Q: What is the target, and what is the starting design?

A: The target is a DUF4258 domain-containing protein, and the binder is a 93-residue minibinder. Everything here, structures and outcomes alike, is computed by a structure prediction model, and no experiment has tested it.

Target sequence: MSGKDHVWLDDIIEAIQGGGVRITDHAYEEANADRLKFDEIYFSALLGEVIEEYQDDSPYPSVLIFGQTFGGDPIHSVWAYNETNRWAVLITVYRPDPNLWIGCKVRKR

Starting design: ELERLERMFEILDRGLDALAARLLSRGSVDEAIAIRLKILEMAREFLRARIERLSSSDEPPSDEEIREAAFILRRFARLIIRFERALDRSSRQ

Here is the predicted structure of the unmutated complex.
């Protein structure tokens, strides 16, 4: 499965739909700090768009997904995929800072 | 373009109803399948609200609004197809 970078999104989506999600301690803390419910985070990722890829992330590549809460608020979430147990791993999540992002999708220079 | 998105949504909406009815006819429900259905029902209501907002606006929707709705509709269609495949696998014993 190594070297199939384009299939990570499909694998992540499948894992989230099936409830195979691992939340890192950092992501858990970030979600609580931003008052984001995990159901909304999963929803935002399932209907979201990959806006950046981090090929060099260890131990697995990760993707940044732009999505929305039920009320339409922008969310950024970073996901990796664990091939061994076929789980998606939520690395971090946050509400994008408009000082750092144009339209919530493009990093400012 | 909005009328095309409305027609696509209606097709997917009825498709989800048909799949949900198929699930109900089985009696007991596997937890993994129930989670998938819950997510699809949430996505349906999100899309319904979005499309209704676009169609009720006094101004025509922007190109960006149309592209966003179309993207979400395509993702919803893919999630429905994945759900159907999961139902088919669970009935192949």
């Amino acid at each position: 499965m190594s070297g199939k970078d384009h299939v990570w999104l499909d694998d992540i989506i499948e894992a989230i739909q099936g409830g195979g999600v691992r939340i890192t301690d950092h992501a858990y803390e970030e979600a609580n700090a931003d008052r984001l419910k995990f159901d909304e985070i999963y929803f935002s990722a399932l209907l979201g768009e990959v806006i950046e890829e981090y090929q060099d992330d260890s131990p697995y590549p990760s993707v940044l997904i732009f999505g929305q809460t039920f009320g339409g608020d922008p969310i950024h979430s970073v996901w990796a995929y664990n091939e061994t147990n076929r789980w998606a791993v939520l690395i971090t999540v946050y509400r994008p800072d408009p000082n750092l992002w144009i339209g919530c999708k493009v990093r400012k220079r | 373009e909005l009328e095309r998105l409305e027609r696509m949504f209606e097709i997917l909406d009825r498709g989800l109803d048909a799949l949900a009815a198929r699930l109900l006819s089985r009696g007991s429900v596997d937890e993994a399948i129930a989670i998938r259905l819950k997510i699809l029902e949430m996505a349906r209501e999100f899309l319904r609200a979005r499309i209704e907002r676009l169609s009720s606006s006094d101004e025509p929707p922007s190109d960006e609004e149309i592209r966003e709705a179309a993207f979400i509709l395509r993702r919803f269609a893919r999630l429905i197809i994945r759900f159907e495949r999961a139902l088919d696998r669970s009935s192949r014993q």

Q: How does the starting design sit on the target?

A: It lays its second and third helices across the target. In the middle, binder residues I39, M42, A43, F46, I72 and L79 cover a greasy patch that includes the target's F43, L46, L47 and F70. Towards one end, R36, R78 and R82 pair with the target's acidic E14 and D10. Towards the other, R50 and E68 hydrogen-bond to the target's Q68, and F71 lies against G48 and E49. R75 touches I13, L46 and L47 and bonds to the backbone of L46 and G48. This design is the first baseline. Each new design is compared with the current baseline and replaces it only if its predicted binding is better.

## R50T

Q: I'm curious whether R50T, on the binder's second helix, holds the target more firmly than the baseline does. Does it?

A: No, less firmly, by prediction. R50 hydrogen-bonds to the target's Q68, while T50 makes no lasting contact. The bond from the binder's E68 to Q68 disappears too. Threonine is probably too short to replace arginine here. The baseline stays.

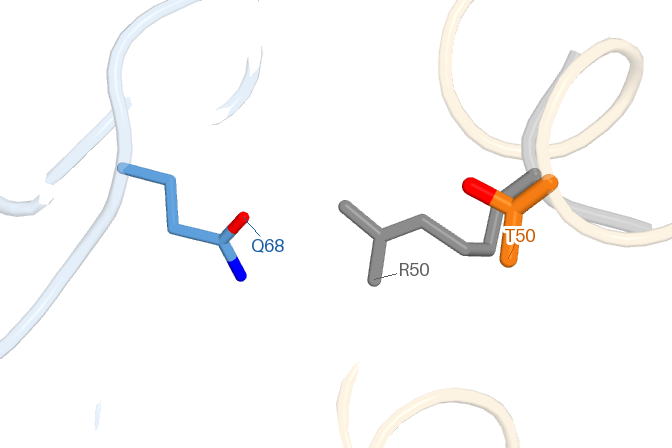
Close-up of R50T near the target's Q68, with the old side chain in gray, the new one in orange and the target's residues in blue. Each close-up shows one of several predicted models, with close polar atoms joined by dashes; the discussion ignores those that don't recur across predictions.

## A43V/L79N

Q: Characterise the binding outcome of A43V/L79N, one mutation on each of the two contacting helices.

A: Strongly impaired binding, as modelled. In the baseline, A43 sits against the target's L47, and L79 covers Q17 and L46. The model finds no placement it trusts for the new design, so its contacts can't be read. Polar asparagine may suit L79's partly greasy surroundings poorly, but the two mutations aren't separated. The baseline is kept.

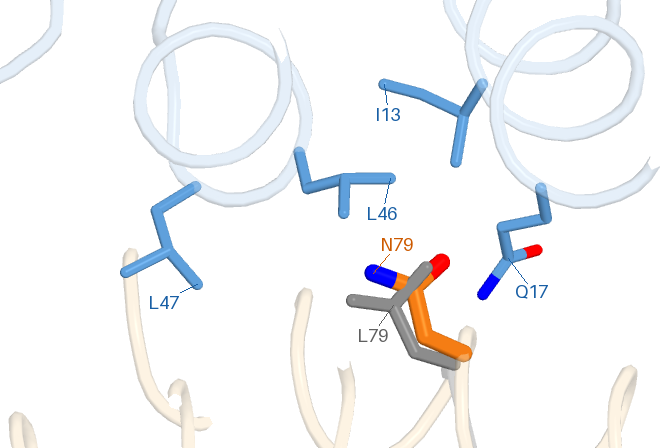
Close-up of L79N with the target's I13, Q17, L46 and L47.

## F46W

Q: Tell me, what does F46W do to affinity for the target?

A: It lowers it, according to the prediction. F46, on the second helix, rests against the target's F43 and F70. W46 keeps both, adds Q68 and hydrogen-bonds to the backbone of F70. On paper that is a richer set of contacts, so they don't explain the loss; the larger ring may simply fit less comfortably. The baseline is unchanged.

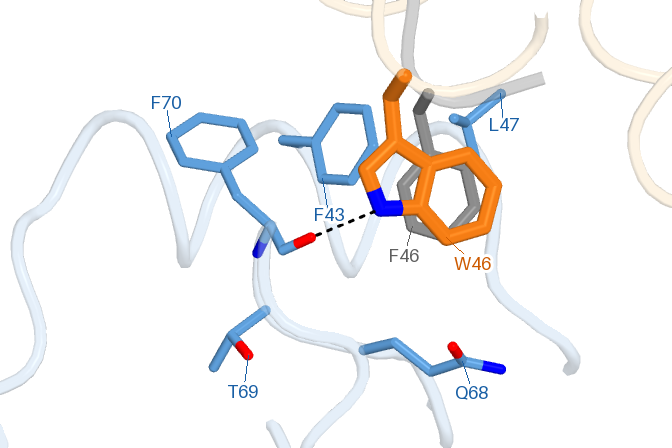
Close-up of F46W with the target's F43, L47, Q68, T69 and F70.

## M42I

Q: What is the expected binding outcome of M42I relative to the baseline?

A: Likely impaired. M42 touches the target's F43 from the second helix. I42 touches both F43 and F70, and the binder's R82 now also lies against Q17. Nothing visible is lost, so the contacts leave this result unexplained. M42 remains in the baseline.

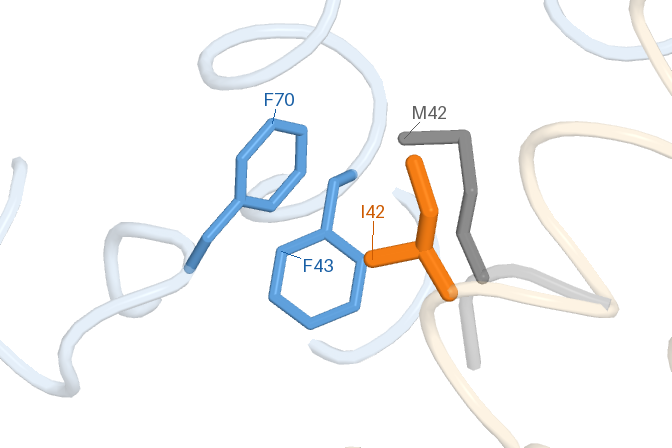
Close-up of M42I with the target's F43 and F70.

## A43V/F46H/R75L/R82K

Q: Suppose A43V/F46H/R75L/R82K were introduced into the binder. What would happen to its binding?

A: It would probably weaken a great deal. The baseline loses A43's contact with the target's L47, F46's with F43 and F70, R75's bonds to the backbone of L46 and G48, and R82's salt bridge with D10. No trustworthy placement replaces them. Leucine can't make R75's side-chain hydrogen bonds, which may contribute, but the four mutations can't be told apart. The baseline stands.

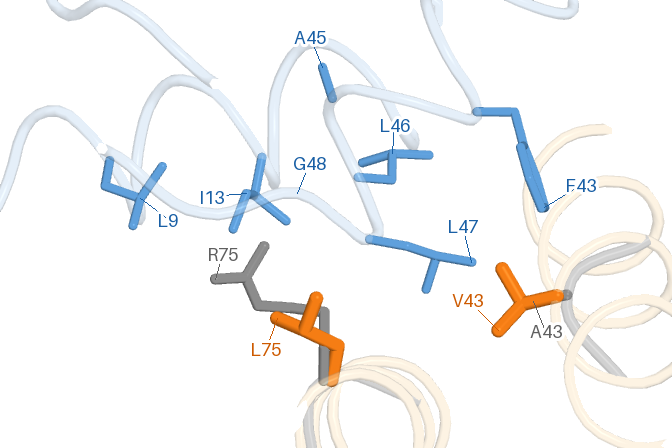
Close-up of R75L and A43V, laid onto the earlier design's pose, with the target's L9, I13, F43, A45, L46, L47 and G48.

## I35T/R36K/R50L/E68Y

Q: Does I35T/R36K/R50L/E68Y leave the target bound more firmly than the baseline does?

A: No, less firmly, the model predicts. K36 still touches the target's Q17 and bonds to its backbone, but the salt bridge from R36 to E14 is gone. L50 and Y68 both lose their hydrogen bonds to Q68, T35 gives up a slight touch on Q17, and R82 drops its salt bridge with D10. Fewer polar links may explain the loss, though no single mutation can be blamed. The baseline holds.

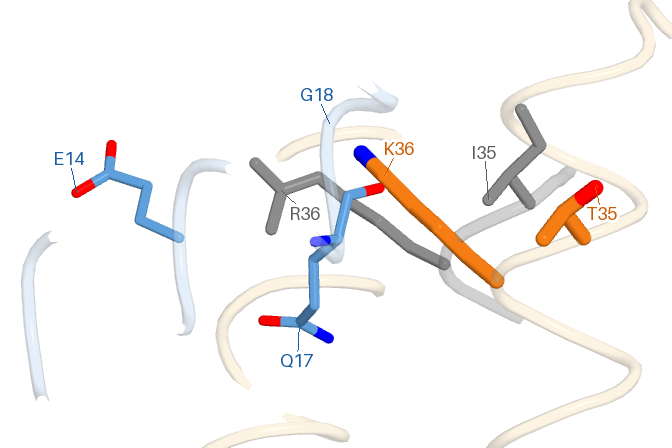
Close-up of R36K and I35T with the target's E14, Q17 and G18.

## F46M

Q: Characterise the binding outcome of F46M.

A: Impaired binding, by prediction. M46 still meets the target's F43 but no longer reaches F70. Methionine is greasy but lacks an aromatic ring, which may matter between two phenylalanines. F46 stays in the baseline.

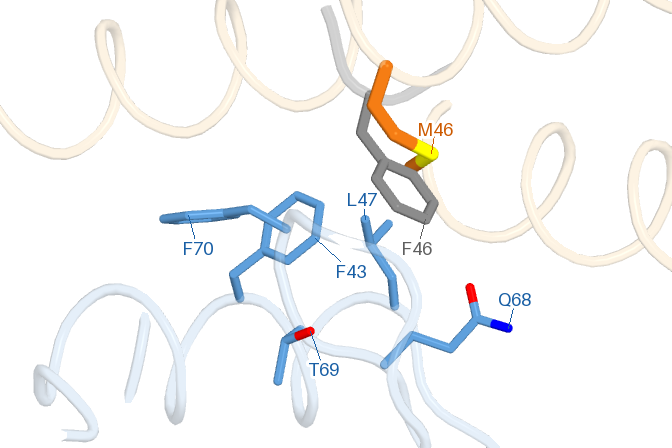
Close-up of F46M with the target's F43, L47, Q68, T69 and F70.

## R36K/F46M/F71P/R89K

Q: What does R36K/F46M/F71P/R89K do to affinity for the target?

A: It lowers it sharply, as computed. The positions at stake hold R36's salt bridge with the target's E14, F46's contact with F43 and F70, F71's with G48 and E49, and a faint touch from R89 on E14. The model no longer places the binder with confidence. Proline tends to disrupt helices, and F71 lies in the third, so it is a plausible contributor, though not an isolated one. The baseline remains.

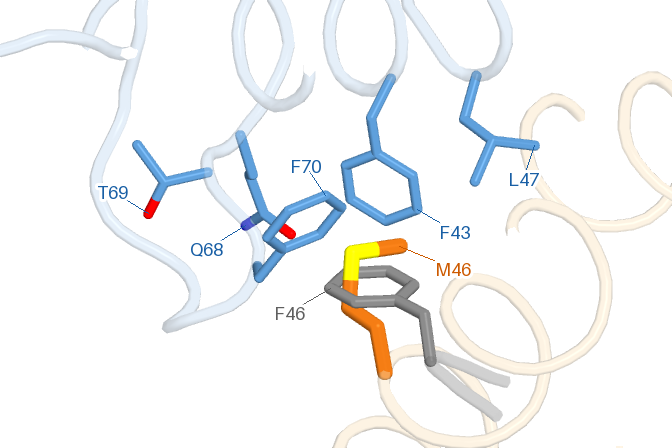
Close-up of F46M, from this four-mutation design, with the target's F43, L47, Q68, T69 and F70.

## R36Y/A43E/I72P/R89N

Q: Report the expected binding outcome of R36Y/A43E/I72P/R89N relative to the baseline.

A: Likely far worse than the baseline. Y36 has no positive charge to offer the target's E14. A43 and I72 both sit against the greasy L47, where E43 brings a charge and P72 a likely helix break. R89 only grazes E14 to begin with. With no confident placement, the causes stay entangled. The baseline doesn't change.

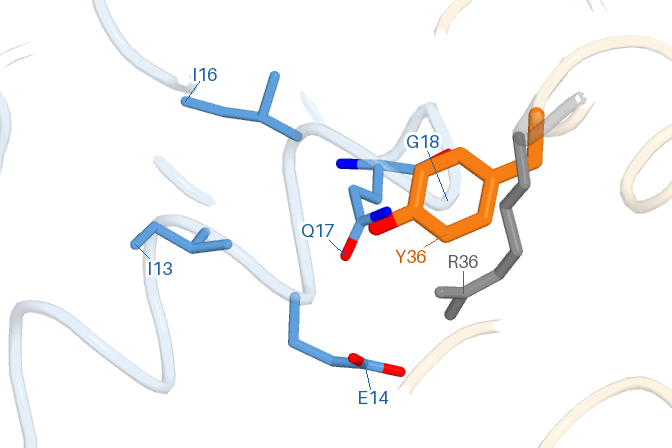
Close-up of R36Y, laid onto the earlier design's pose, with the target's I13, E14, I16, Q17 and G18.

## R36N/I39S/F46Y/R82Q

Q: Suppose the binder carried R36N/I39S/F46Y/R82Q. How would its binding fare?

A: It would probably weaken severely. R36 and R82 lose the charges that pair with the target's E14 and D10, and I39 becomes a small polar serine opposite L46. Y46 keeps a ring where F46 met F43 and F70. The pose is again uncertain; losing charge and grease together is a reasonable suspect, but the share of each mutation is unknown. The baseline is retained.

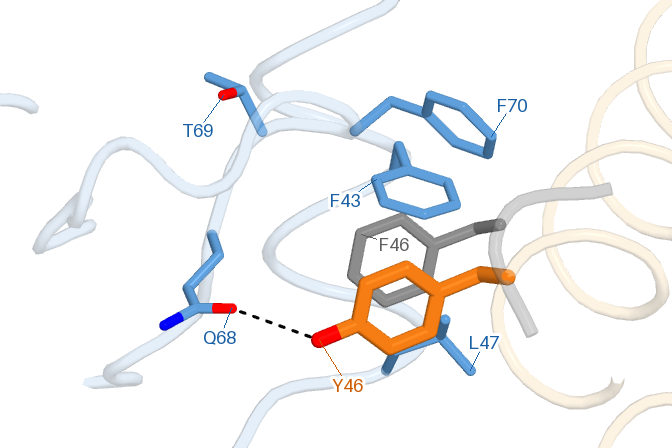
Close-up of F46Y with the target's F43, L47, Q68, T69 and F70.

## I35F/F71R

Q: Is the target bound more firmly with I35F/F71R than with the baseline?

A: Yes, more firmly, by prediction. F35 lies against the target's Y42, where I35 only brushed Q17. R71 forms a salt bridge with E49 and bonds to the backbone of L47 and G48. There are costs: the binder's E68 loses its bond to Q68 and sits near the like-charged E49, and R75 lets go of L46. A positive charge beside E49 is one plausible reason for the gain, but the two mutations arrive together. This design becomes the baseline.

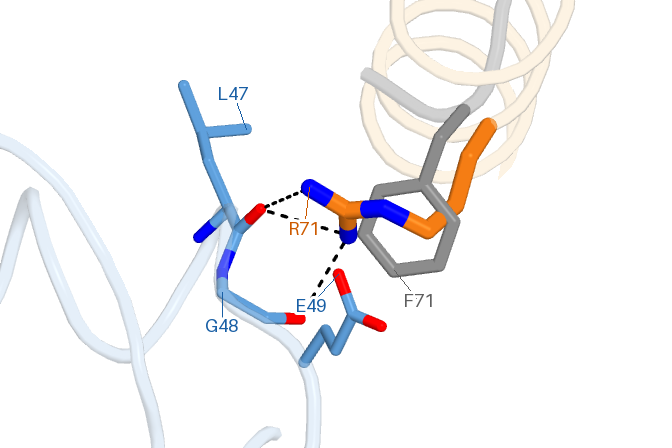
Close-up of F71R with the target's L47, G48 and E49.

## R71G

Q: Characterise the binding outcome of R71G, made on the new baseline.

A: Essentially unchanged binding, as modelled. G71 gives up every contact R71 made with the target's L47, G48 and E49. Meanwhile E68 regains its bond to Q68 and moves out of E49's way, F35 reaches Q17, and R36 pairs with E14. These gains may offset the loss, so R71's contacts look less decisive than they appear. The baseline keeps R71.

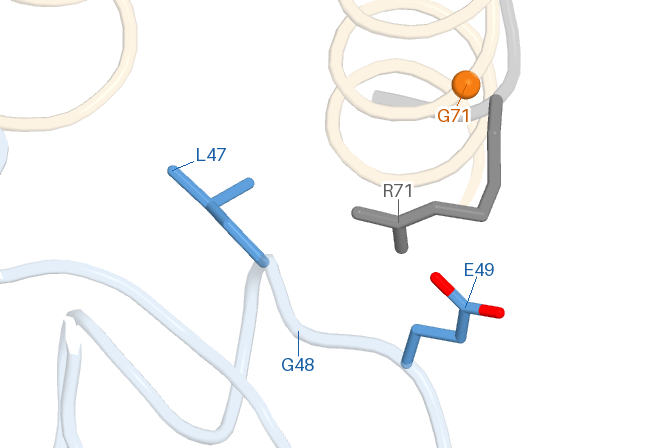
Close-up of R71G with the target's L47, G48 and E49.

## A32E

Q: What does A32E do to affinity for the target?

A: It raises it, the model predicts. A32, on the second helix, makes no lasting contact, whereas E32 lies against the target's G18. Nearby, F35 now touches Q17, and R36 gains a salt bridge with E14 while its bond to Q17 moves from backbone to side chain. The longer side chain probably helps by reaching a surface alanine can't. As the only mutation, it earns the credit, and the design becomes the baseline.

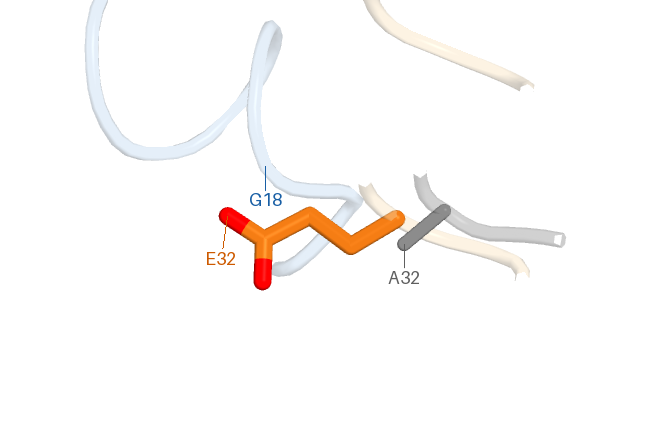
Close-up of A32E with the target's G18.

## R50Q/F83Y

Q: Report the expected binding outcome of R50Q/F83Y relative to the baseline.

A: Likely impaired. Q50 loses R50's hydrogen bond to the target's Q68, while Y83 merely skims Q17, as F83 did. F35 also leaves Q17, and R71 no longer rests against E49. Glutamine is polar but shorter and uncharged, which may be why it can't stand in for arginine, though F83Y isn't ruled out. The baseline stays put.

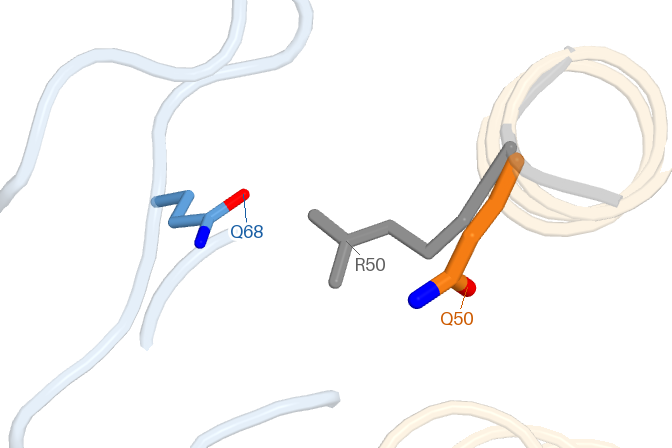
Close-up of R50Q with the target's Q68.

## M42H

Q: Suppose M42H were introduced into the binder. What would happen to its binding?

A: It would likely improve by a large margin. H42 touches the target's F43 and F70, where M42 met only F43. F35 spreads onto I16 and L46, and I39 reaches F43. In exchange, E45 and F46 leave F70, and L79's backbone loses a hydrogen bond to Q17. I42 reached the same two phenylalanines earlier without benefit, so contact alone isn't the answer; histidine's aromatic ring may suit them better. This design is the new baseline.

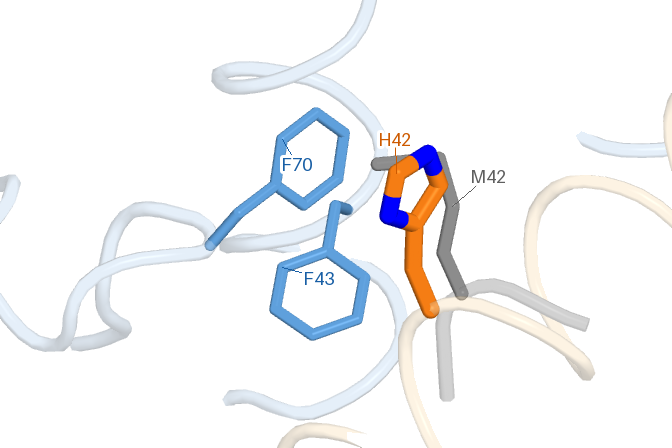
Close-up of M42H with the target's F43 and F70.

## F35L/R50S

Q: Does F35L/R50S hold the target more firmly than the baseline?

A: No, far less firmly, by prediction. F35 covers the target's I16, Q17, Y42 and L46; L35 only grazes D39. S50 loses the bond to Q68. The salt bridges from R36 to E14 and from R71 to E49 vanish as well, although L79 regains contact with Q17. Leucine is smaller than phenylalanine and has no ring, a likely part of the problem, but R50S shares the blame. The baseline is untouched.

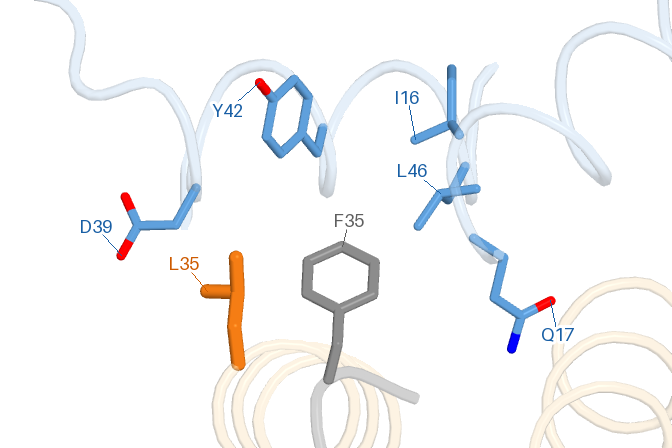
Close-up of F35L with the target's I16, Q17, D39, Y42 and L46.

## F35Y/R36S/A43P/R75W

Q: Characterise the binding outcome of F35Y/R36S/A43P/R75W.

A: Severely impaired binding, as computed. The baseline's R36 pairs with the target's E14, and R75 bonds to the backbone of L46 and G48; neither serine nor tryptophan carries the same charge. P43 also puts a probable helix breaker opposite L47, and Y35 replaces a well-buried phenylalanine. No reliable pose emerges, so the damage can't be apportioned. The baseline continues.

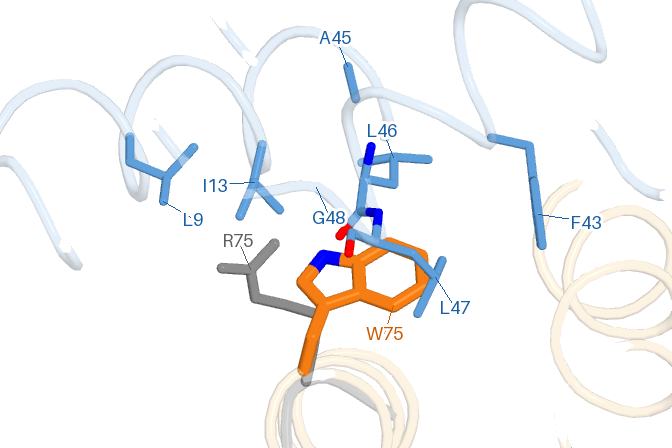
Close-up of R75W, laid onto the earlier design's pose, with the target's L9, I13, F43, A45, L46, L47 and G48.

## I39Q/I72L

Q: What does I39Q/I72L do to affinity for the target?

A: It lowers it greatly, according to the model. Q39 bonds to the backbone of the target's I16 and touches Q17 and L46, but it leaves F43. L72 keeps I72's contact with L47. F35 also slips off I16 and L46. A polar side chain in a greasy spot is the likelier culprit, though the pair isn't separated. The baseline survives.

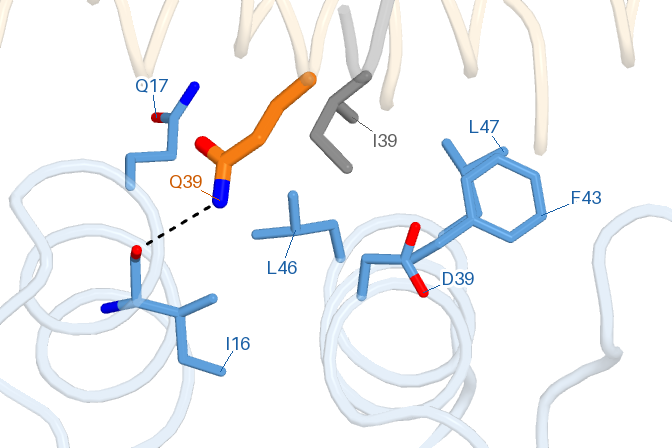
Close-up of I39Q with the target's I16, Q17, D39, F43, L46 and L47.

## G27P/L37H/I39M/R78Y

Q: Report the expected binding outcome of G27P/L37H/I39M/R78Y relative to the baseline.

A: Likely improved. M39 keeps the target's F43 and L46 and adds D39. Y78 trades R78's salt bridge with D5 for light touches on D10, I13 and E14. P27, in a loop, and H37 make no lasting contact, like the residues they replace. R82 shifts from D10 towards E14. Methionine's longer, greasy side chain may help, but the gain belongs to the group. This design becomes the baseline.

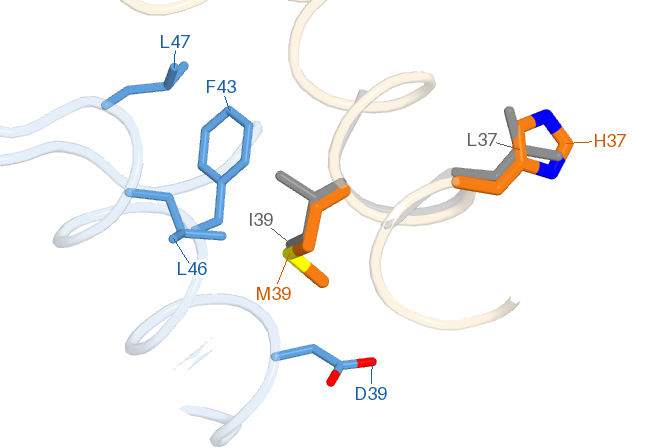
Close-up of I39M and L37H with the target's D39, F43, L46 and L47.

Q: Which design is best overall?

A: The last one, predicted to bind far better than the starting design. It carries G27P, A32E, I35F, L37H, I39M, M42H, F71R and R78Y.

Final design: ELERLERMFEILDRGLDALAARLLSRPSVDEEIAFRHKMLEHAREFLRARIERLSSSDEPPSDEEIREAARILRRFAYLIIRFERALDRSSRQ

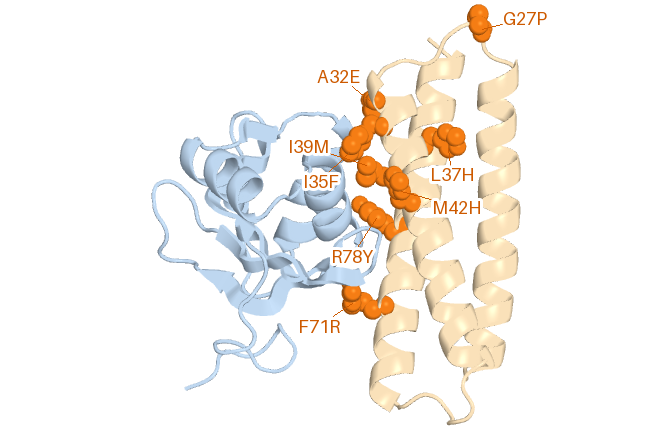
The whole final complex, with the target in pale blue, the binder in pale orange and the side chains that differ from the start shown as orange spheres.

Q: What does this target want from a binder?

A: The predictions favor a greasy, partly aromatic centre framed by positive charge. Opposite the target's F43 and F70, phenylalanine at 46 outdoes tryptophan and methionine when each is tried alone, and histidine at 42 outdoes methionine and isoleucine. Position 39 favors a greasy side chain, isoleucine or methionine; designs with serine or glutamine there fare badly, always alongside other mutations. Phenylalanine at 35 appears in every improved design, though its own share is never isolated.

Around that centre, R50 is best kept for the target's Q68: threonine alone weakens binding, and every group that replaces R50 does too. R36, facing E14, and R75, facing the backbone of L46 and G48, also look worth keeping, on the weaker evidence of grouped mutations. Glutamate at 32 helps by itself beside G18. Arginine at 71 makes attractive contacts near E49, yet glycine does about as well, so it seems optional.

The things to avoid are polar or charged residues in the greasy centre, unless a variant such as H42 earns its place, and proline within the contacting helices. Every design with a helix proline does far worse, though never with proline alone. Small A43, against L47, is also best left as it is, since every group that changes it loses. Finally, a longer list of contacts isn't proof of better binding: W46 and I42 both add contacts and are still predicted to be weaker.